# Substitutions in a minibinder for a primase-associated target

The starting design is a 69-residue minibinder that lays two helices against its target, a DNA primase/nucleoside triphosphatase C-terminal domain-containing protein from Enterobacterales.

Starting design: SDFLRQRIEAVRRAIELLANLYREQMAYIDSKGPGEASAEDLELAEVILVYYARQRRILRRLEAELAAQ

Target: MIIRHLLNEFADQNKAKKLLQAQRDSNEALSVKCHSDPLYNFCAYLVSLGEELGMKMGTKNIYPRAPRIYLYHAYLSFMEAYGFERPLTLTKFGDSLPKVMQEYKKDYRKFKTKKGYYYNVNLTDDANEWLPAVPEHLNK

The predicted pose of the binder on its target:
Amino acid sequence: MIIRHLLNEFADQNKAKKLLQAQRDSNEALSVKCHSDPLYNFCAYLVSLGEELGMKMGTKNIYPRAPRIYLYHAYLSFMEAYGFERPLTLTKFGDSLPKVMQEYKKDYRKFKTKKGYYYNVNLTDDANEWLPAVPEHLNK
Amino acid sequence: SDFLRQRIEAVRRAIELLANLYREQMAYIDSKGPGEASAEDLELAEVILVYYARQRRILRRLEAELAAQ
């Protein structure tokens, strides 16, 4: 009986099984965090873009609020719509976002233009549940 | 299925146009300085992104249709 040879030949298969289980465990933990942590819930509405296009970070002092183009405005609108209190400050929001996006396995990169930094993300259609409507008659 | 491929190509061109319009509008907004852009300037940028998202959704549907052939 060459059980030792079978174990050696299945070493790569066992490694693959452990990787798949770690991914499933990560997905389950992420699902729990998504329901219990407003920042994780918010980031579920982001998709990565494959091109140099995306949102600016923005600040609280930019008026009027434009949540489809300013990432921090989107976050504040999300928090208000669902009644979450104590939103993160801009600094803490910006510092926390890369880790959360990495846990979702979503590419999150800053890129520079002549006018400053943008982030390679957009909001999903599901975000329309909490985003303000925009007029669709601005075709001119 | 030349019609489907032509439609996909047209949608891809529209996506590229909308991305360029958004970049131009944001460059205009940014050129005015903090708080100087009008509400209408910001709204136009948001509308462009709404149309961009619609074209991306259409593209995904057309690509799925092509793959099913």

On binder helix 1, A19, Y22 and R23 gather around target L53, while M26 and D30 meet target K56 and Y118. On helix 2, binder L42, A45, E46, L49 and V50 cover the target loop from P64 to I69. Binder E43, V47, Y51 and R54 face the target's C-terminal stretch, and binder Y52 touches target L53.

Nothing here was assayed: all structures and effects on binding are a model's predictions. Each variant is made from the running best, initially the starting design, and compared with it.

## Variant 1: R57->Y

What happens when an arginine on binder helix 2 becomes tyrosine?

Prediction: The variant underperforms in silico. Binder R57 forms a salt bridge with target D125, which a neutral tyrosine cannot reproduce. Losing that charge pair may explain the drop, although the variant has no reliable pose to confirm it.

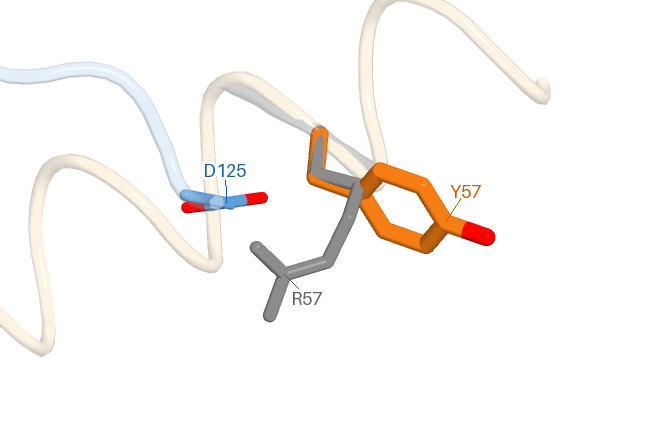
R57->Y laid onto the earlier design's pose, with the old side chain in gray, the new one in orange and target D125 in blue. Each close-up shows one of several predicted models, with close polar atoms joined by dashes; the text goes by what most predictions agree on, which may be fewer bonds.

## Variant 2: E46->V

How does valine fare in place of glutamate on binder helix 2?

Prediction: It underperforms in silico by a wide margin. Binder E46 lies against target A66, R68 and I69 and hydrogen-bonds to the backbone of R68. The valine's placement is uncertain, but its short, nonpolar side chain cannot make that bond and probably covers less of the loop.

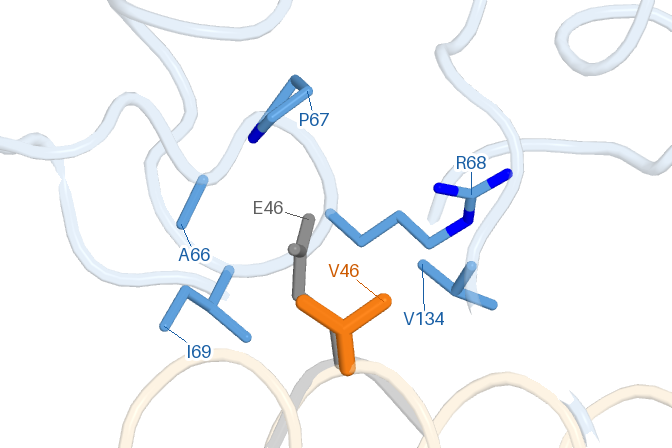
E46->V overlaid on the earlier pose, with target A66, P67, R68, I69 and V134.

## Variant 3: A14->K

What follows from exchanging an alanine on binder helix 1 for lysine?

Prediction: The variant heavily underperforms in silico. Binder A14 has no persistent contact with the target, and the lysine variant is not placed with confidence, so contacts do not explain the result. A disturbance of the binder's own fold is one possibility.

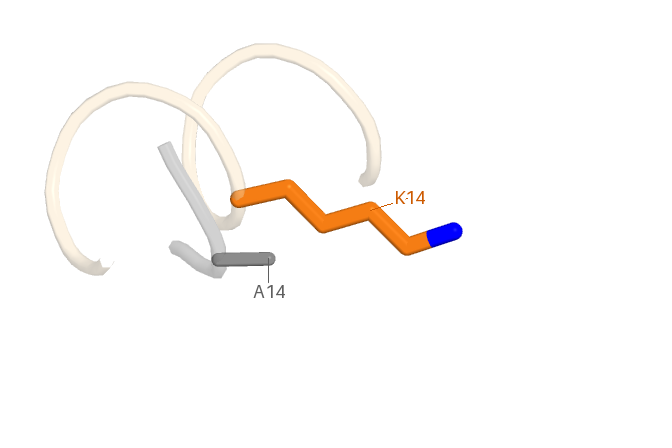
A14->K, with no target residue near enough to be drawn.

## Variant 4: E46->D

What is the effect of shortening binder E46 while keeping its charge?

Prediction: Aspartate sharply underperforms in silico. Glutamate reaches the backbone of target R68 while resting along the surrounding loop, whereas the variant yields no dependable pose. Since aspartate is one methylene shorter, the result suggests that negative charge is insufficient without the reach.

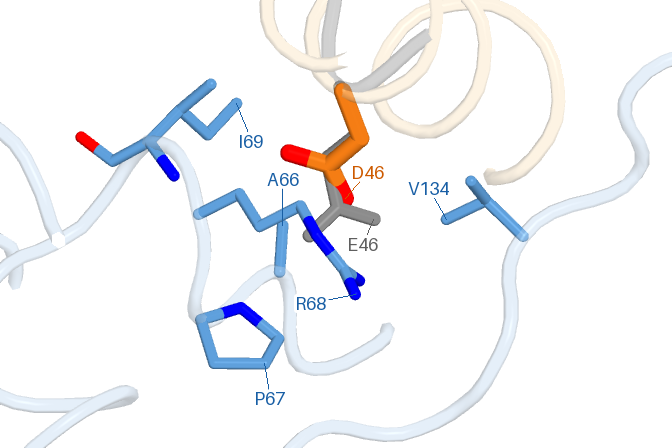
E46->D superimposed on the earlier pose, beside target A66, P67, R68, I69 and V134.

## Variant 5: D30->K

How does the design respond to a charge reversal on binder helix 1?

Prediction: It underperforms in silico, and the loss is large. Binder D30 touches target K56 and K115, forming a salt bridge with K56 and a hydrogen bond with target Y118. The new arrangement is unresolved, but another lysine here would plausibly turn attraction into repulsion.

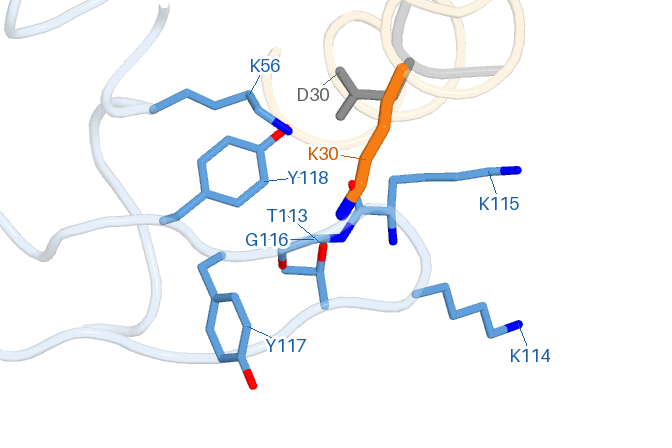
D30->K laid onto the earlier pose, with target K56 and the stretch from T113 to Y118.

## Variant 6: Y22->H

What does a smaller aromatic ring do at this position on binder helix 1?

Prediction: Histidine greatly underperforms in silico. Binder Y22 leans on target L53 and hydrogen-bonds to the backbone of target G54. Histidine may be too short and polar to fill the same space, though the model cannot place this variant reliably.

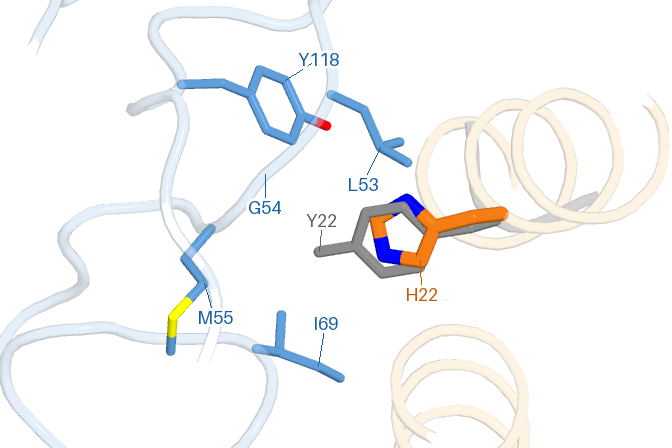
Y22->H with target L53, G54, M55, I69 and Y118.

## Variant 7: L49->F

What happens when a leucine on binder helix 2 becomes phenylalanine?

Prediction: The variant outperforms the starting design in silico by a wide margin. Binder L49 rests against target R68, whereas F49 settles among target L49, L53, G54, I69 and N122. Binder V50 loses its contact with target R68.

The broad, flat ring probably fills a largely nonpolar patch that leucine leaves uncovered, linking the target segments around L53 and I69. Shielding such a surface from water is generally favorable. L49->F is carried forward in the new running best.

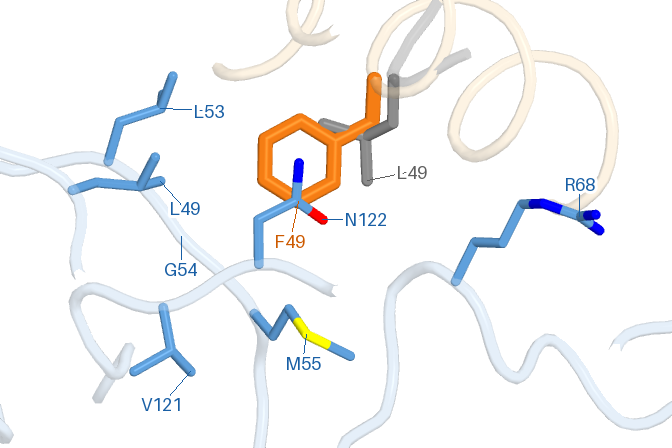
Binder L49->F with target L49, L53, G54, M55, R68, V121 and N122.

## Variant 8: Y52->K

With F49 in place, how does lysine compare with tyrosine one turn along binder helix 2?

Prediction: Lysine severely underperforms in silico. In the running best, binder Y52 covers target L49 and L53 and hydrogen-bonds to target E51. Lysine could in principle pair with that glutamate, but no trustworthy pose emerges. The ring's fit against the leucines likely matters more than a complementary charge.

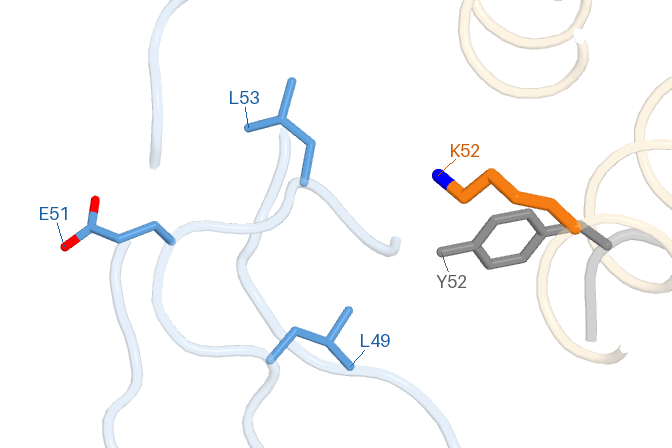
Y52->K beside target L49, E51 and L53.

## Variant 9: A39->Y

What comes of replacing an alanine early in binder helix 2 with tyrosine?

Prediction: In silico, the variant underperforms by a long way. The methyl group of binder A39 sits against target P64. There may be too little room there for an aromatic ring, but the variant's pose is too uncertain to establish a clash.

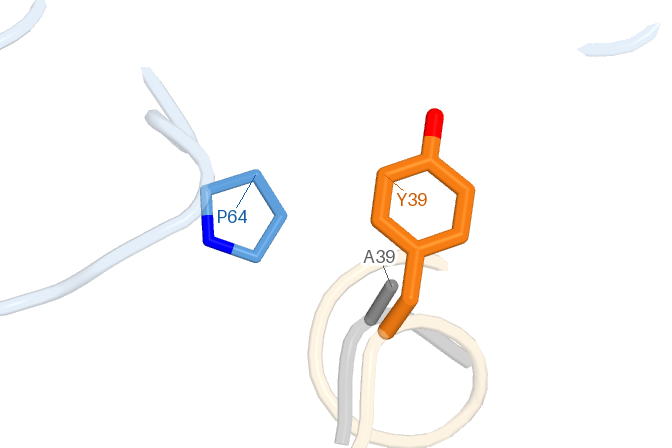
A39->Y overlaid on the earlier pose, next to target P64.

## Variant 10: Y22->M

How does a flexible, nonpolar methionine fare in place of binder Y22?

Prediction: It strongly underperforms in silico. Binder Y22 now touches target L53 and I69 and hydrogen-bonds to the backbone of target G54. Methionine keeps only the contact with L53.

Elsewhere, binder M26 and D30 lose target Y118, and binder F49 loses target L49. Target R68 gains a salt bridge with binder E46 and packing from binder F49 and V50, apparently without compensating. Taken with the histidine result, this suggests that tyrosine's size and shape help seat the surrounding interface.

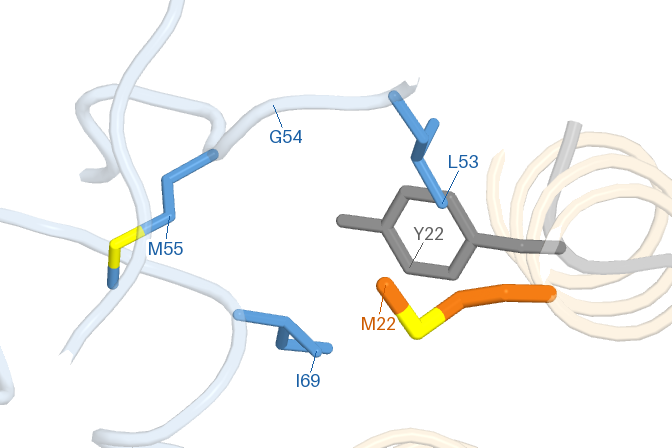
Y22->M with target L53, G54, M55 and I69.

## Variant 11: E46->D

What does aspartate at position 46 do now that the binder carries F49?

Prediction: Once again it sharply underperforms in silico. Binder E46 still lines target A66, R68 and I69 and bonds to the R68 backbone, and the shorter residue again leaves the pose in doubt. The apparent need for reach holds in both backgrounds.

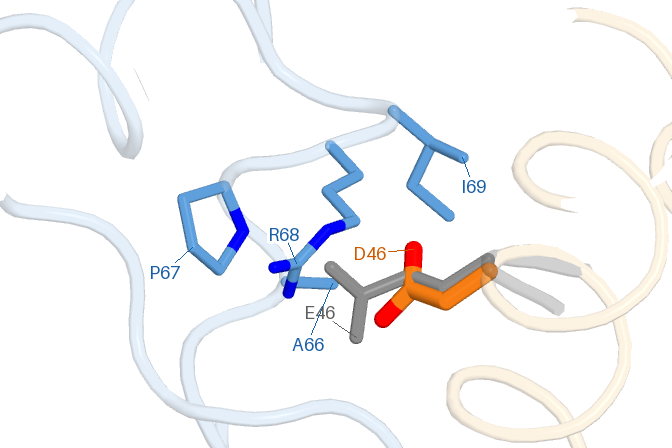
E46->D laid onto the earlier pose, with target A66, P67, R68 and I69.

## Variant 12: M26->W

What is the effect of tryptophan in place of methionine on binder helix 1?

Prediction: The design heavily underperforms in silico. Binder M26 nestles among target K56, I69 and Y118. Methionine can bend to suit such a space, while the rigid double ring of tryptophan probably cannot. Without a credible pose for the variant, crowding remains an inference.

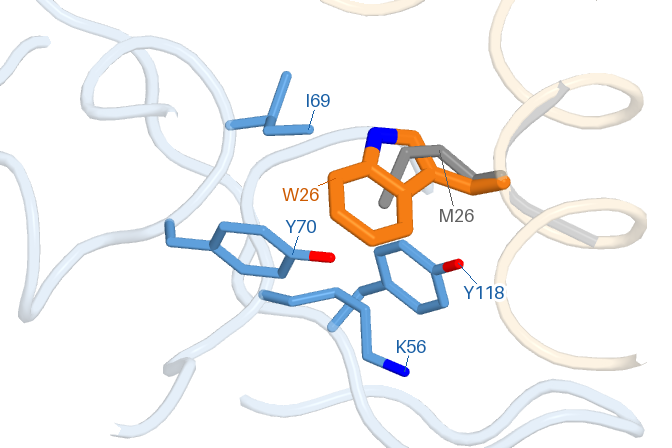
M26->W superimposed on the earlier pose, with target K56, I69, Y70 and Y118.

## Variant 13: A37->R

What happens when an alanine in the loop between the binder's helices becomes arginine?

Prediction: Arginine underperforms in silico. Binder A37 only grazes target Y63, and R37 brushes target I62, Y63, P64 and Y70 without settling against any of them. Meanwhile, binder A39 loses its packing against target P64. Glancing contacts seem a poor exchange for a steady one.

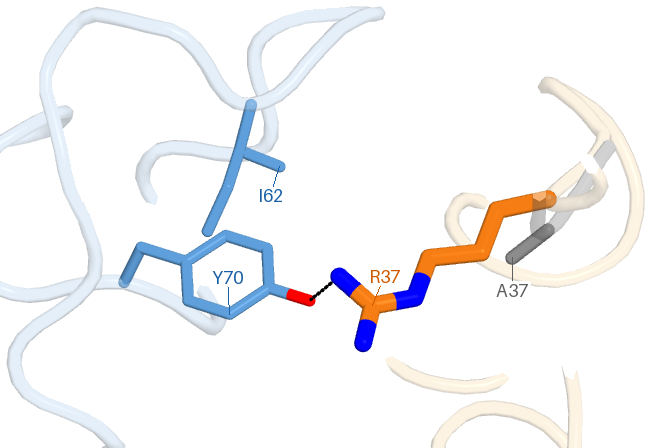
A37->R near target I62 and Y70.

## Variant 14: E46->L

How does leucine, a longer nonpolar residue than valine, compare with binder E46?

Prediction: It too underperforms in silico by a large margin. The fit of glutamate along target A66, R68 and I69 gives way to an uncertain pose. Leucine and valine lack a side-chain acceptor for the R68 backbone, and aspartate has one on a shorter stalk, so the position appears to need both length and polarity.

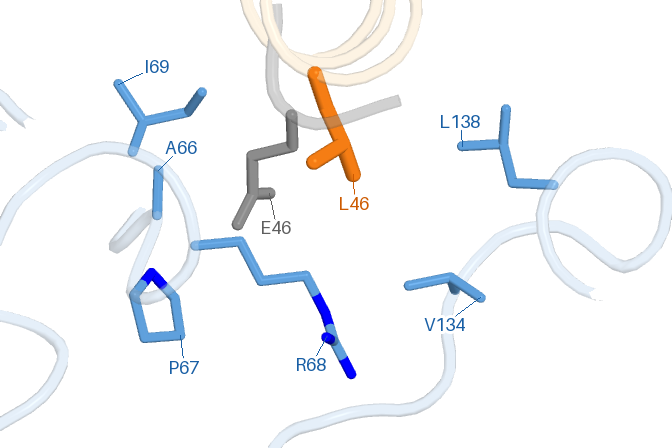
E46->L with target A66, P67, R68, I69, V134 and L138.

## Variant 15: Y52->R

What does arginine, with its flat, charged tip, do in place of binder Y52?

Prediction: The variant greatly underperforms in silico. The model finds no convincing arrangement to replace tyrosine's packing against target L49 and L53 or its bond to target E51. As with lysine, a flexible cation seems ill suited to this leucine surface.

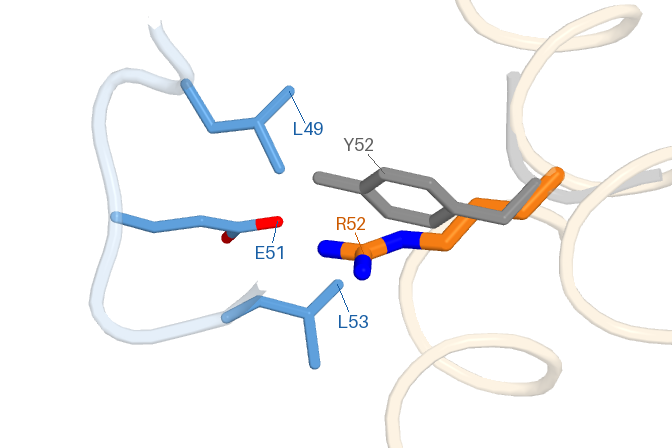
Y52->R overlaid on the earlier pose, with target L49, E51 and L53.

## Variant 16: A19->L

What follows from enlarging an alanine on binder helix 1 to leucine?

Prediction: Leucine severely underperforms in silico. Binder A19 already touches target L53, so extra bulk may push the helix away even though the chemistry matches. The new contacts cannot be assigned with confidence.

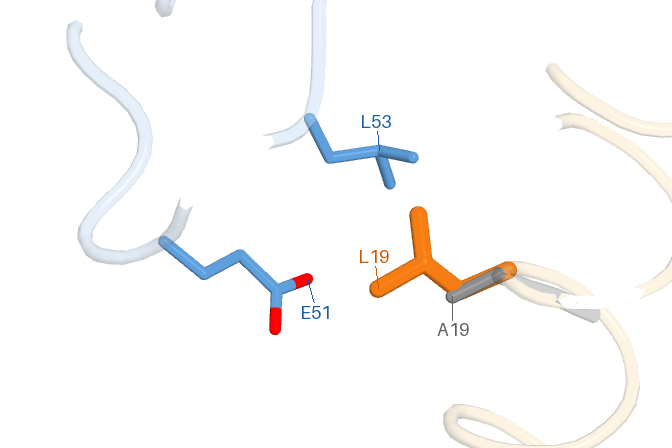
A19->L laid onto the earlier pose, beside target E51 and L53.

## Variant 17: A53->H

How does histidine fare in place of an alanine on binder helix 2?

Prediction: It outperforms the running best in silico. Binder A53 scarcely reaches target N122, whereas H53 lies against target L49 and E52 and hydrogen-bonds to the backbone of target L53. A ring that can both pack and hydrogen-bond plausibly suits this partly polar surface.

The interface also shifts. Binder M26 gains target Y70, binder L42 gains target I62, and binder G35 forms a backbone-to-backbone hydrogen bond with target N61. Binder Y22 and R23 stop packing against target L53, and Y22 loses its bond to target G54, so that bond seems dispensable in this setting. A53->H is kept.

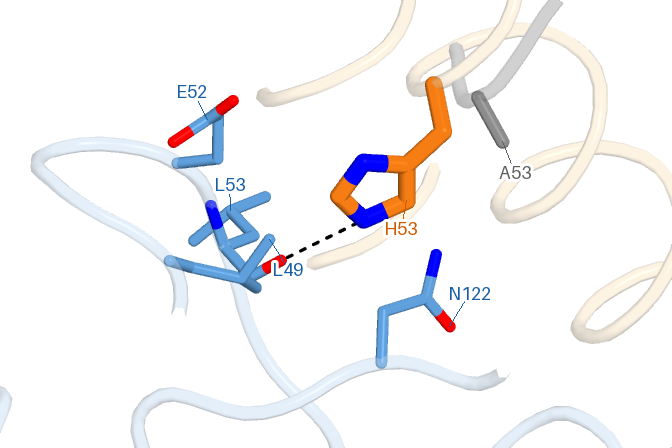
Binder A53->H with target L49, E52, L53 and N122.

## The overall best: L49->F + A53->H

The design carrying L49->F + A53->H far outperforms the starting design in silico, and its interface is predicted with confidence.

Final design: SDFLRQRIEAVRRAIELLANLYREQMAYIDSKGPGEASAEDLELAEVIFVYYHRQRRILRRLEAELAAQ

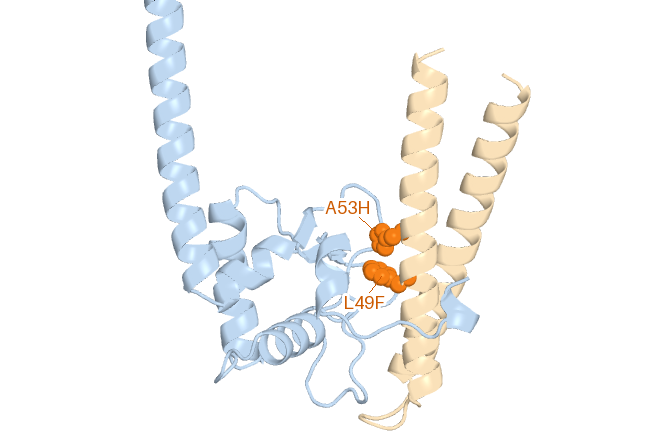
The whole final complex, with the target in pale blue, the binder in pale orange and the side chains of L49->F + A53->H as orange spheres.

## What this target wants from a binder

The predictions favor a cluster of rings on binder helix 2. In the final design, phenylalanine at 49 covers target G54, M55, R68 and I69, while tyrosine at 52 and histidine at 53 both pack against target E52 and bond to the backbone of target L53. Binder position 46 favors glutamate, apparently for its reach to the backbone of target R68.

On helix 1, the favored residues are a small alanine at 19, tyrosine at 22 against target I69, a flexible methionine at 26 and an acidic D30 opposite target K56. Around this core, binder A39 and L42 meet target P64, binder E43, V47, Y51 and R54 engage the target's C-terminal stretch, and binder R56 and R60 meet target E52. Of these outer positions, only 39 is tested by substitution.

The predictions disfavor bulky replacements at binder positions 19, 26 and 39, positive charge at 30 and 52, histidine or methionine at 22, and shorter or nonpolar side chains at 46. They also count against lysine at 14, arginine at 37 and tyrosine at 57. Added size is favored at 49 and 53, where a ring appears to find room against the target loop around L53.